How can an antibody grip a mostly helical surface where greasy side chains lie right beside charged ones? Nonpolar groups gain from being covered, but a charge shut away from water needs a partner. The target here is a DUF6455 family protein from an unclassified Cognatishimia, and the binder is an antibody Fv.

Target sequence: MPDRETLQKHVYLFDTMSEKLGHDMQQHTLDGDVSIDALTNAVVRCSQCGHADDCAAKLNAARNLSQPPAYCQNKALFKTL

Starting design: VH: QVQLVQSGAEVKKPGSSVKVSCKASGGTLSNDGVSWVRQAPGQGLEWMGWIKFSSGRANYAQKFQGRVIITADESSNTAYMELNSLKSEDTAVYYCAKLPIYEEYDGVPYRILLMDIWGQGTMVTVSS VL: DIVLTQTPLSLPVSLGDQASISCRSSQSLEEYDFFVDYHWYLQKPGQSPKLLIYKVSNRFSGVPDRFSGSGSGTDFTLKISRVEAEDLGVYFCSQWLFFPTGTFGAGTKLELK

Predicted starting complex, target first:
Amino acid sequence: MPDRETLQKHVYLFDTMSEKLGHDMQQHTLDGDVSIDALTNAVVRCSQCGHADDCAAKLNAARNLSQPPAYCQNKALFKTL
Amino acid sequence: QVQLVQSGAEVKKPGSSVKVSCKASGGTLSNDGVSWVRQAPGQGLEWMGWIKFSSGRANYAQKFQGRVIITADESSNTAYMELNSLKSEDTAVYYCAKLPIYEEYDGVPYRILLMDIWGQGTMVTVSS
Amino acid sequence: DIVLTQTPLSLPVSLGDQASISCRSSQSLEEYDFFVDYHWYLQKPGQSPKLLIYKVSNRFSGVPDRFSGSGSGTDFTLKISRVEAEDLGVYFCSQWLFFPTGTFGAGTKLELK
């Protein structure tokens, strides 16, 4: 089970990935389109992917992304948005 | 070192609009967010919404959805908040505040959810 | 909706007193713990709010060590070990979820007797 700091780090990575893919996860949550439970599960999946350094580097390098990296554990979620 | 300087006080009639500016000096906001918070006289703080400079995307509190527009001009290092259809209960001091996006943990950033630097406030008075 | 209840709303003190201010969340946030941060701000008369304490117990840069924060679950406390004149004003607790979609307590006015 990841510790609190590790999970919080992955909140940033998940939110930033969402944003680069063209999703506004903050507004989805405010609008009730995405539940807090769904966000919790997404962040936990993100924390277990094992590619945080590469993910952060990709997110810093790209203004936009057409698809998540192949290793992203949230690909299915992003397709439903 | 970064300072947020807001536009001056305004007196408005009901039904009109107000647009408040918030300019950063001594640094850049390019990787930060700016949040807007208001305070009615003698009352507490009420979050209105925020904007992320990197994307130009804004998010709004449900109470203000449809009445508030938050924008950013990256070239002038300035955020704006426009509140439409003003009512007397919109009389308040309006603050902008810098919201740092992240801090690093072992070289990997994580989001910091706090407002570390605040503008001086802009009094908006709505009266007939 | 989450409500932060601060007590007391007014706290009269003499300089040199210890002061204690409480903030209670209307919901237990244990299952959302990693999404939530708690902060304390001070608004001195005629000034903007300033950050004092972030993430429950961390003093922001330049904040004297007479300020301390603590708490867990639904109950959070700000303490001032010896009140000085520059400490007078209104203290706000705030809570921020995953996004900057947070809330503020109503404030506690720290004032001279």

All structures and outcomes below are predictions, with no measured affinity behind them. Numbering runs sequentially along each chain rather than following an antibody scheme, and binder residues are marked heavy or light.

Initially, light CDR-L1 and CDR-L3 cover a nonpolar patch including target Leu7, Val11, Ile36, Leu39 and Val43. The heavy loops reach target Tyr12, Asp15 and Glu19. Each round modifies the working design, the best so far, and is compared with it.

Round 1. What does light Y32E do in CDR-L1?

Result: The predicted effect is strongly negative, and the replacement is dropped. Light Tyr32 rests against target Ile36, whereas the glutamate variant has no reliable pose. A carboxylate is probably a poor cover for isoleucine, especially near target Asp37.

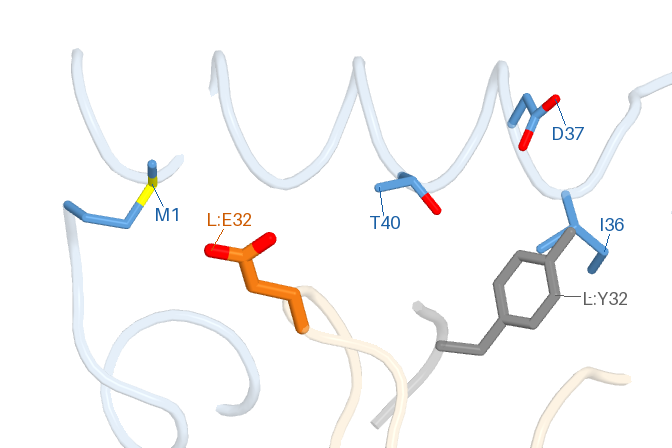
Light Y32E near target Ile36, Asp37 and Thr40, with the old side chain gray, the new one orange and target residues blue. Only one of the repeated predictions is pictured each time, with dashes for its possible hydrogen bonds; the text counts only contacts that most of the models share.

Round 2. How does heavy S54I/L113R fare together with light P100K?

Result: The variant is superior by the score and becomes the working design. None of the old residues has a steady target contact. Now heavy Arg113 in CDR-H3 forms a salt bridge with target Asp15, while light Lys100 in CDR-L3 makes a backbone hydrogen bond to target Gln26 and lies against Thr29 and Ile36. Heavy Ile54 only grazes the target. These gains plausibly outweigh a lost salt bridge between light Asp37 and target Arg4, though no single replacement can take the credit.

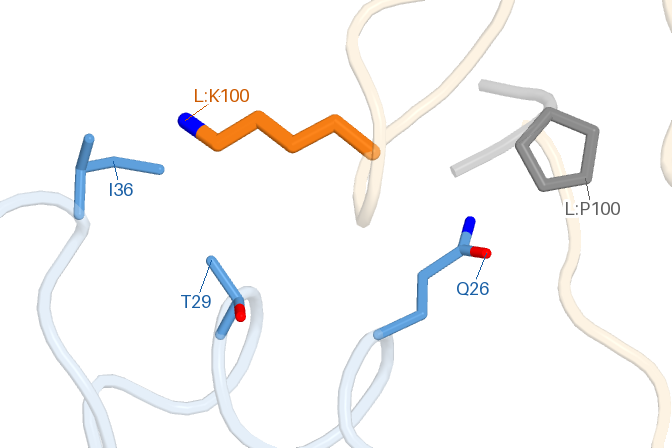
Light P100K with target Gln26, Thr29 and Ile36.

Round 3. What follows from heavy Y110G in CDR-H3?

Result: The predicted effect is neutral, so the tyrosine stays. Its ring leans on target Tyr12, while glycine merely brushes Tyr12 and Thr16. That aromatic contact apparently contributes little here.

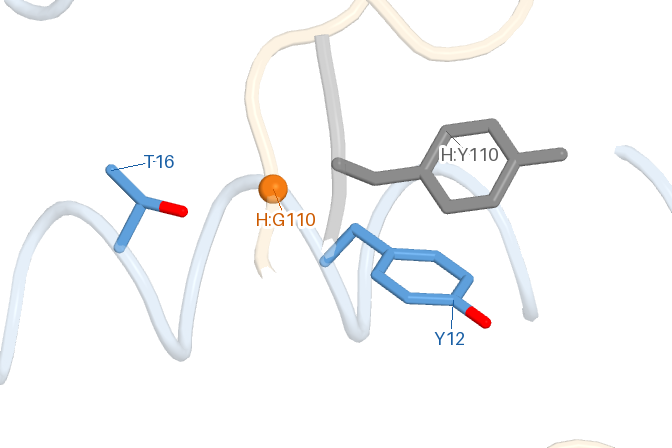
Heavy Y110G with target Tyr12 and Thr16.

Round 4. What about heavy Y110R with light D33E/F98W?

Result: By the score, this variant is inferior, and it is discarded. Beforehand, heavy Tyr110 touches target Tyr12, light Asp33 pairs with target Arg4, and light Phe98 meets target Val11, Tyr12 and Asp15. No dependable pose emerges afterward. Larger side chains may crowd these sites, but the cause cannot be located.

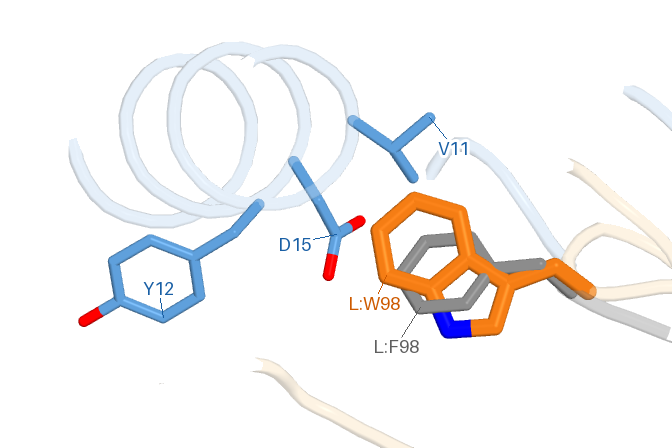
Light F98W with target Val11, Tyr12 and Asp15.

Round 5. How does CDR-H3 respond to heavy Y105D/R113K?

Result: The score is essentially unchanged, and neither replacement is kept. Heavy position 105 leaves target Glu5 and Lys9, and heavy Lys113 lacks the arginine's salt bridge to target Asp15. Heavy Lys52 picks up that acid instead, which may compensate.

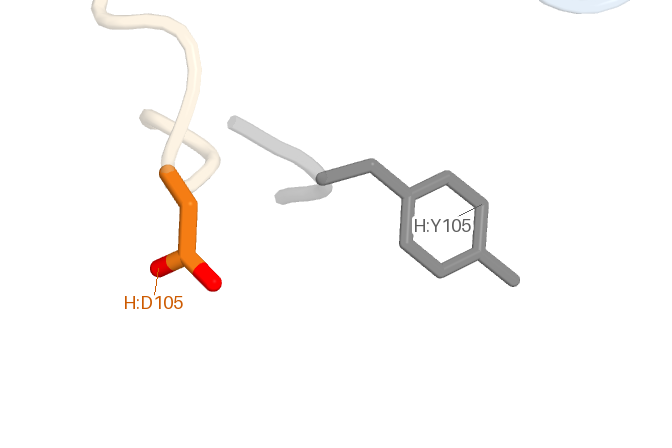
Heavy Y105D, with no target residue close enough to draw.

Round 6. What comes of heavy N59L/P109G?

Result: The predicted effect is negative, so the working design stands. In CDR-H2, heavy Leu59 contacts target Gln26 and Leu30 but cannot make the asparagine's hydrogen bond to target Asp24. Heavy Gly109 gives up the proline's contact with target Asn60 and may loosen CDR-H3. Either loss could be responsible.

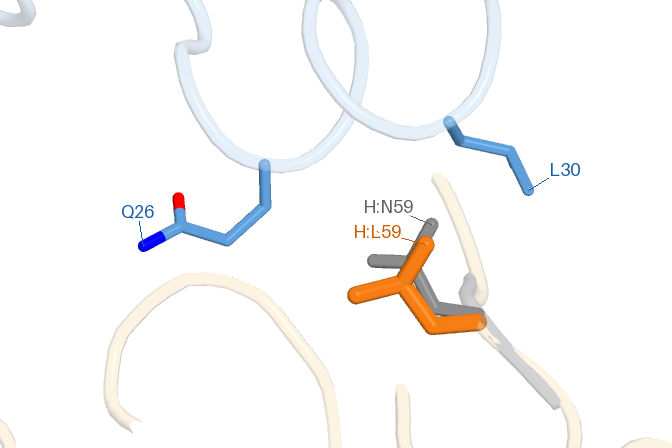
Heavy N59L with target Gln26 and Leu30.

Round 7. How does heavy R111Y/I112M perform with light F34E?

Result: This combination is inferior by the score and is set aside. Heavy Tyr111 rests on target Tyr12, which the arginine only skims, and heavy Met112 has no steady contact. Light Phe34 covers target Leu7, Gln8, Val11 and Thr40, but glutamate reaches only Arg4 and Leu7. Light Phe35 also loses target Ile36 and Leu39, and heavy Arg113 loses its salt bridge. Disruption spreading across the patch is a plausible cause.

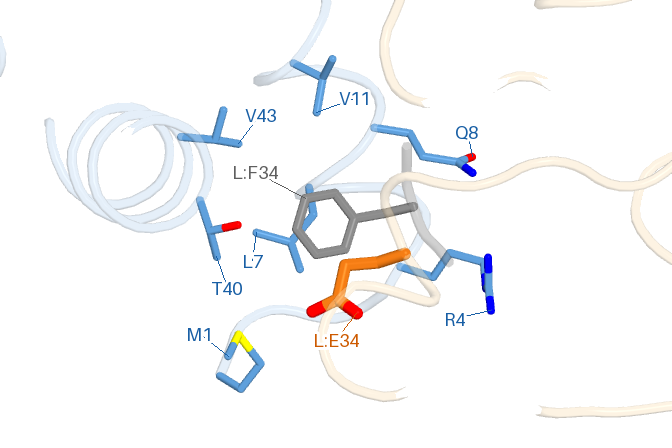
Light F34E with target Arg4, Leu7, Val11 and Thr40.

Round 8. What is the effect of heavy F53L/Y102H/L114V?

Result: The predicted effect is positive, and all three are carried forward. These CDR-H2 and CDR-H3 positions make no steady target contact before or after. Light Val36 gains a backbone hydrogen bond to target Arg4, but the contacts do not otherwise explain the improvement.

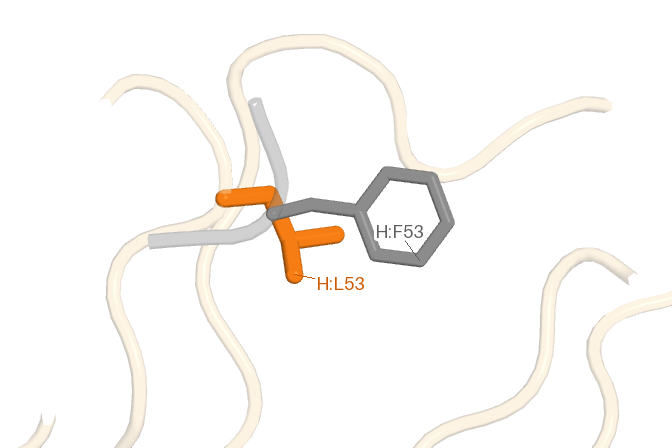
Heavy F53L, with no target residue within drawing range.

Round 9. Where does heavy S55P/R57G with light F34D lead?

Result: The score finds it inferior, and it is dropped. In CDR-H2, heavy Ser55 loses its hydrogen bond to target Glu19, and heavy Arg57 gives up a salt bridge to that acid plus contacts with target Gly22 and Asp24. Light Asp34 pairs with target Arg4 but abandons Val11, Thr40 and Val43, while light Phe35 again loses part of the patch. New polar contacts seem insufficient to repay losses in both regions.

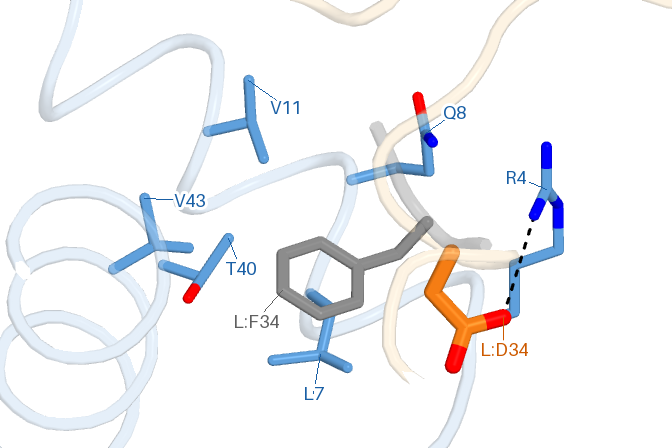
Light F34D with target Arg4, Leu7, Val11, Thr40 and Val43.

Round 10. What happens with heavy A58T and light D33A?

Result: The pair has a negative predicted effect and is not retained. Heavy position 58 skims target Asp24 and Gln27 either way. Light Ala33 keeps the backbone hydrogen bond to target Arg4 but cannot form a salt bridge. The missing charge is the likelier cause, although light Phe99 also loses target Thr29.

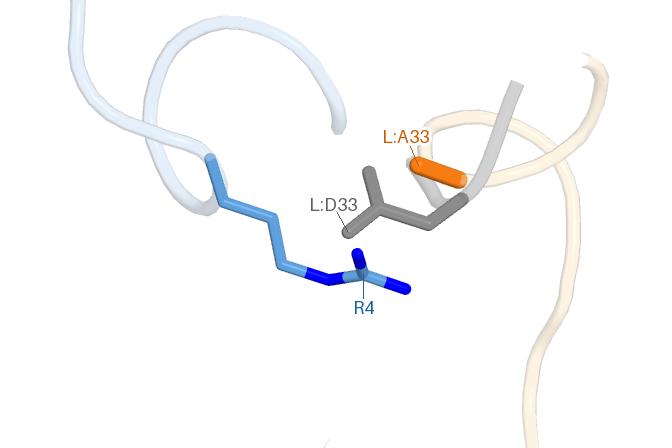
Light D33A with target Arg4.

Round 11. What does light F98Y change in CDR-L3?

Result: Tyrosine is superior by the score and joins the working design. The ring still lies against target Val11 and Asp15, though no longer Tyr12, and now hydrogen bonds to Asp15. The added hydroxyl seems well suited to a boundary between nonpolar and acidic surface.

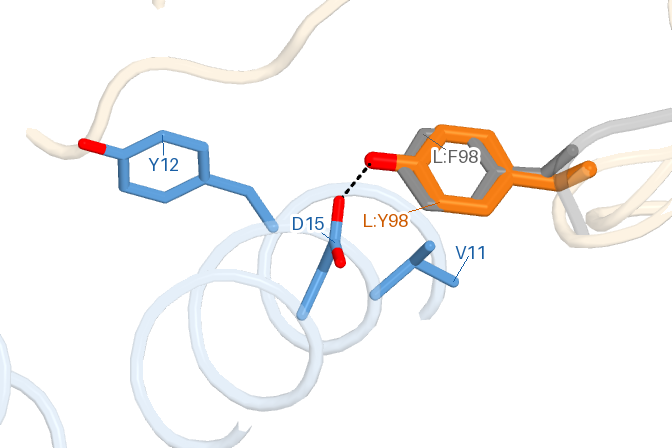
Light F98Y with target Val11, Tyr12 and Asp15.

Round 12. How does heavy S55R fare with light F34R/Y98A?

Result: The variant is far inferior by the score, has no trustworthy pose, and is discarded. Heavy Ser55 only grazes target Glu19, but both light replacements remove rings from target Val11, and one also removes the hydrogen bond to Asp15. Losing both rings while putting a positive charge near target Arg4 could explain the drop.

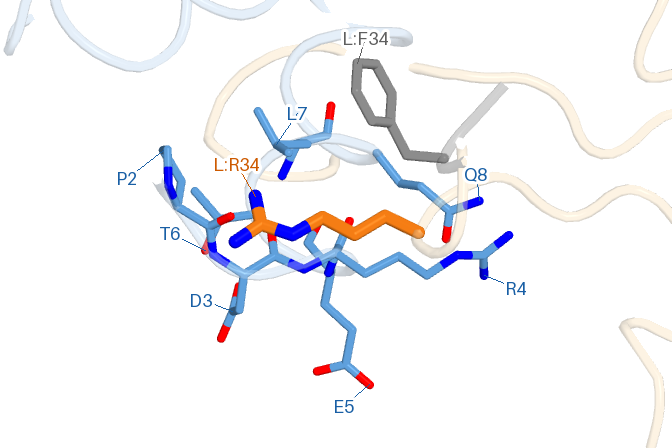
Light F34R near target Arg4, Leu7 and Gln8.

Round 13. What does heavy Y105I/R111A do to CDR-H3?

Result: The predicted effect is strongly positive, and both replacements are adopted. Heavy Ile105 gives up the tyrosine's contacts with target Glu5, Thr6 and Lys9. Where heavy Arg111 rested on target Tyr12, alanine fits against both Val11 and Tyr12 and makes a backbone-to-backbone hydrogen bond with Gln8. A small side chain may let the loop settle closer to the helix, although neither replacement is tested alone.

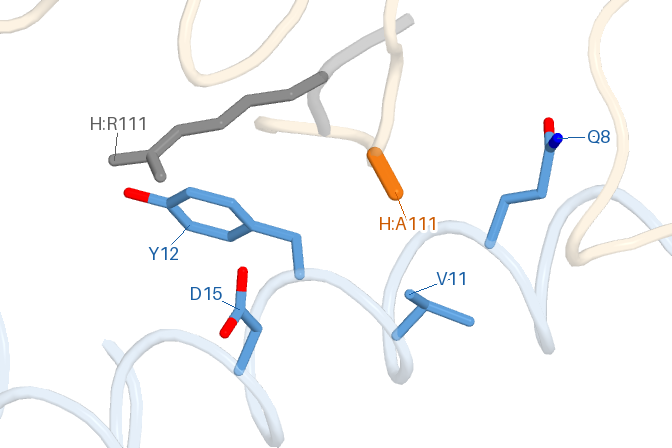
Heavy R111A with target Gln8, Val11, Tyr12 and Asp15.

Round 14. What does light F34Q do?

Result: The predicted effect is about nil, and phenylalanine stays. Glutamine keeps target Leu7, loses Val11, Thr40 and Val43, and makes its backbone hydrogen bond to Arg4 instead of Gln8. Light Asp33 loses its salt bridge and light Tyr98 switches from target Asp15 to Gln8, while light Phe35 gains target Leu7 but loses Leu39. The interface can apparently rearrange around a neutral residue here, so this ring is not indispensable.

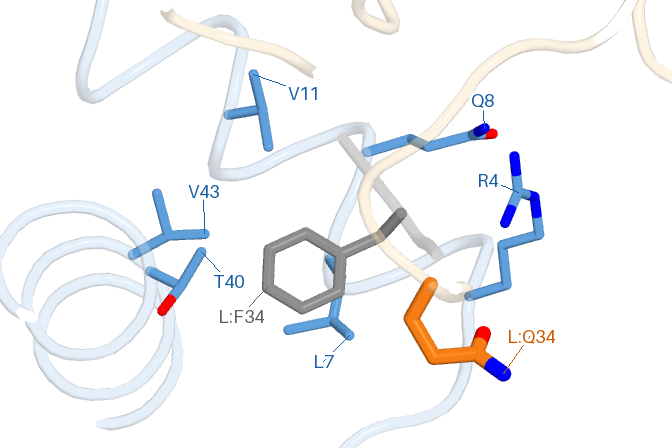
Light F34Q with target Arg4, Leu7, Gln8, Val11, Thr40 and Val43.

Round 15. What follows from light F35E/D37Y/F99N?

Result: The score puts this variant far below the working design, and it is dropped. Light Phe35 covers target Val11, Leu39, Thr40 and Val43, and light Phe99 spans target Phe14, Asp15, Met25, Gln26, Thr29 and Leu39. Light Asp37 hardly touches the target. The variant has no reliable pose, probably because polar groups replace both rings over largely nonpolar surface.

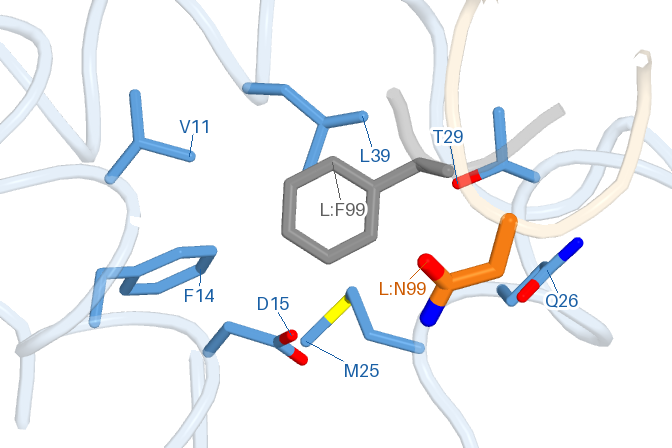
Light F99N with target Phe14, Met25, Gln26, Thr29 and Leu39.

The best design overall comes from round 13 and carries heavy F53L/S54I/Y102H/Y105I/R111A/L113R/L114V with light F98Y/P100K. It is far superior to the start by the score, and its interface is predicted with confidence.

Final design: VH: QVQLVQSGAEVKKPGSSVKVSCKASGGTLSNDGVSWVRQAPGQGLEWMGWIKLISGRANYAQKFQGRVIITADESSNTAYMELNSLKSEDTAVYYCAKLPIHEEIDGVPYAIRVMDIWGQGTMVTVSS VL: DIVLTQTPLSLPVSLGDQASISCRSSQSLEEYDFFVDYHWYLQKPGQSPKLLIYKVSNRFSGVPDRFSGSGSGTDFTLKISRVEAEDLGVYFCSQWLYFKTGTFGAGTKLELK

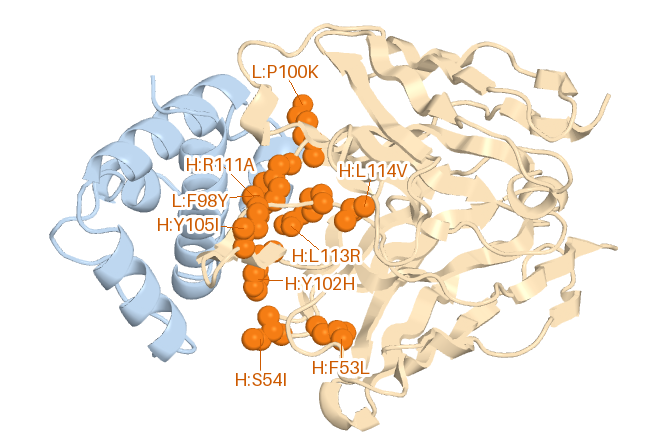
The final complex, with the target pale blue, the binder pale orange and side chains that differ from the start as orange spheres.

What, then, does this target want? The predictions favor aromatic cover for its nonpolar patch: light Tyr32 on target Ile36, and light Phe35 and Phe99 around target Leu39. Light position 34 accepts phenylalanine or neutral glutamine. At light 98, tyrosine is preferred, covering target Val11 while hydrogen bonding to Asp15.

Around that patch, the favored designs supply matching polar partners: light Asp33 for target Arg4, heavy Arg113 for target Asp15, heavy Lys52 and Arg57 for target Glu19, and heavy Asn59 for target Asp24. They also place a small residue at heavy 111, close to the target helix, and light Lys100 along target Thr29 and Ile36.

The predictions argue against glutamate at light 32 and, less directly because the replacements come in groups, against charges at light 34 or 35, loss of the ring at light 98 or 99, and removal of the partners for target Arg4, Glu19 and Asp24.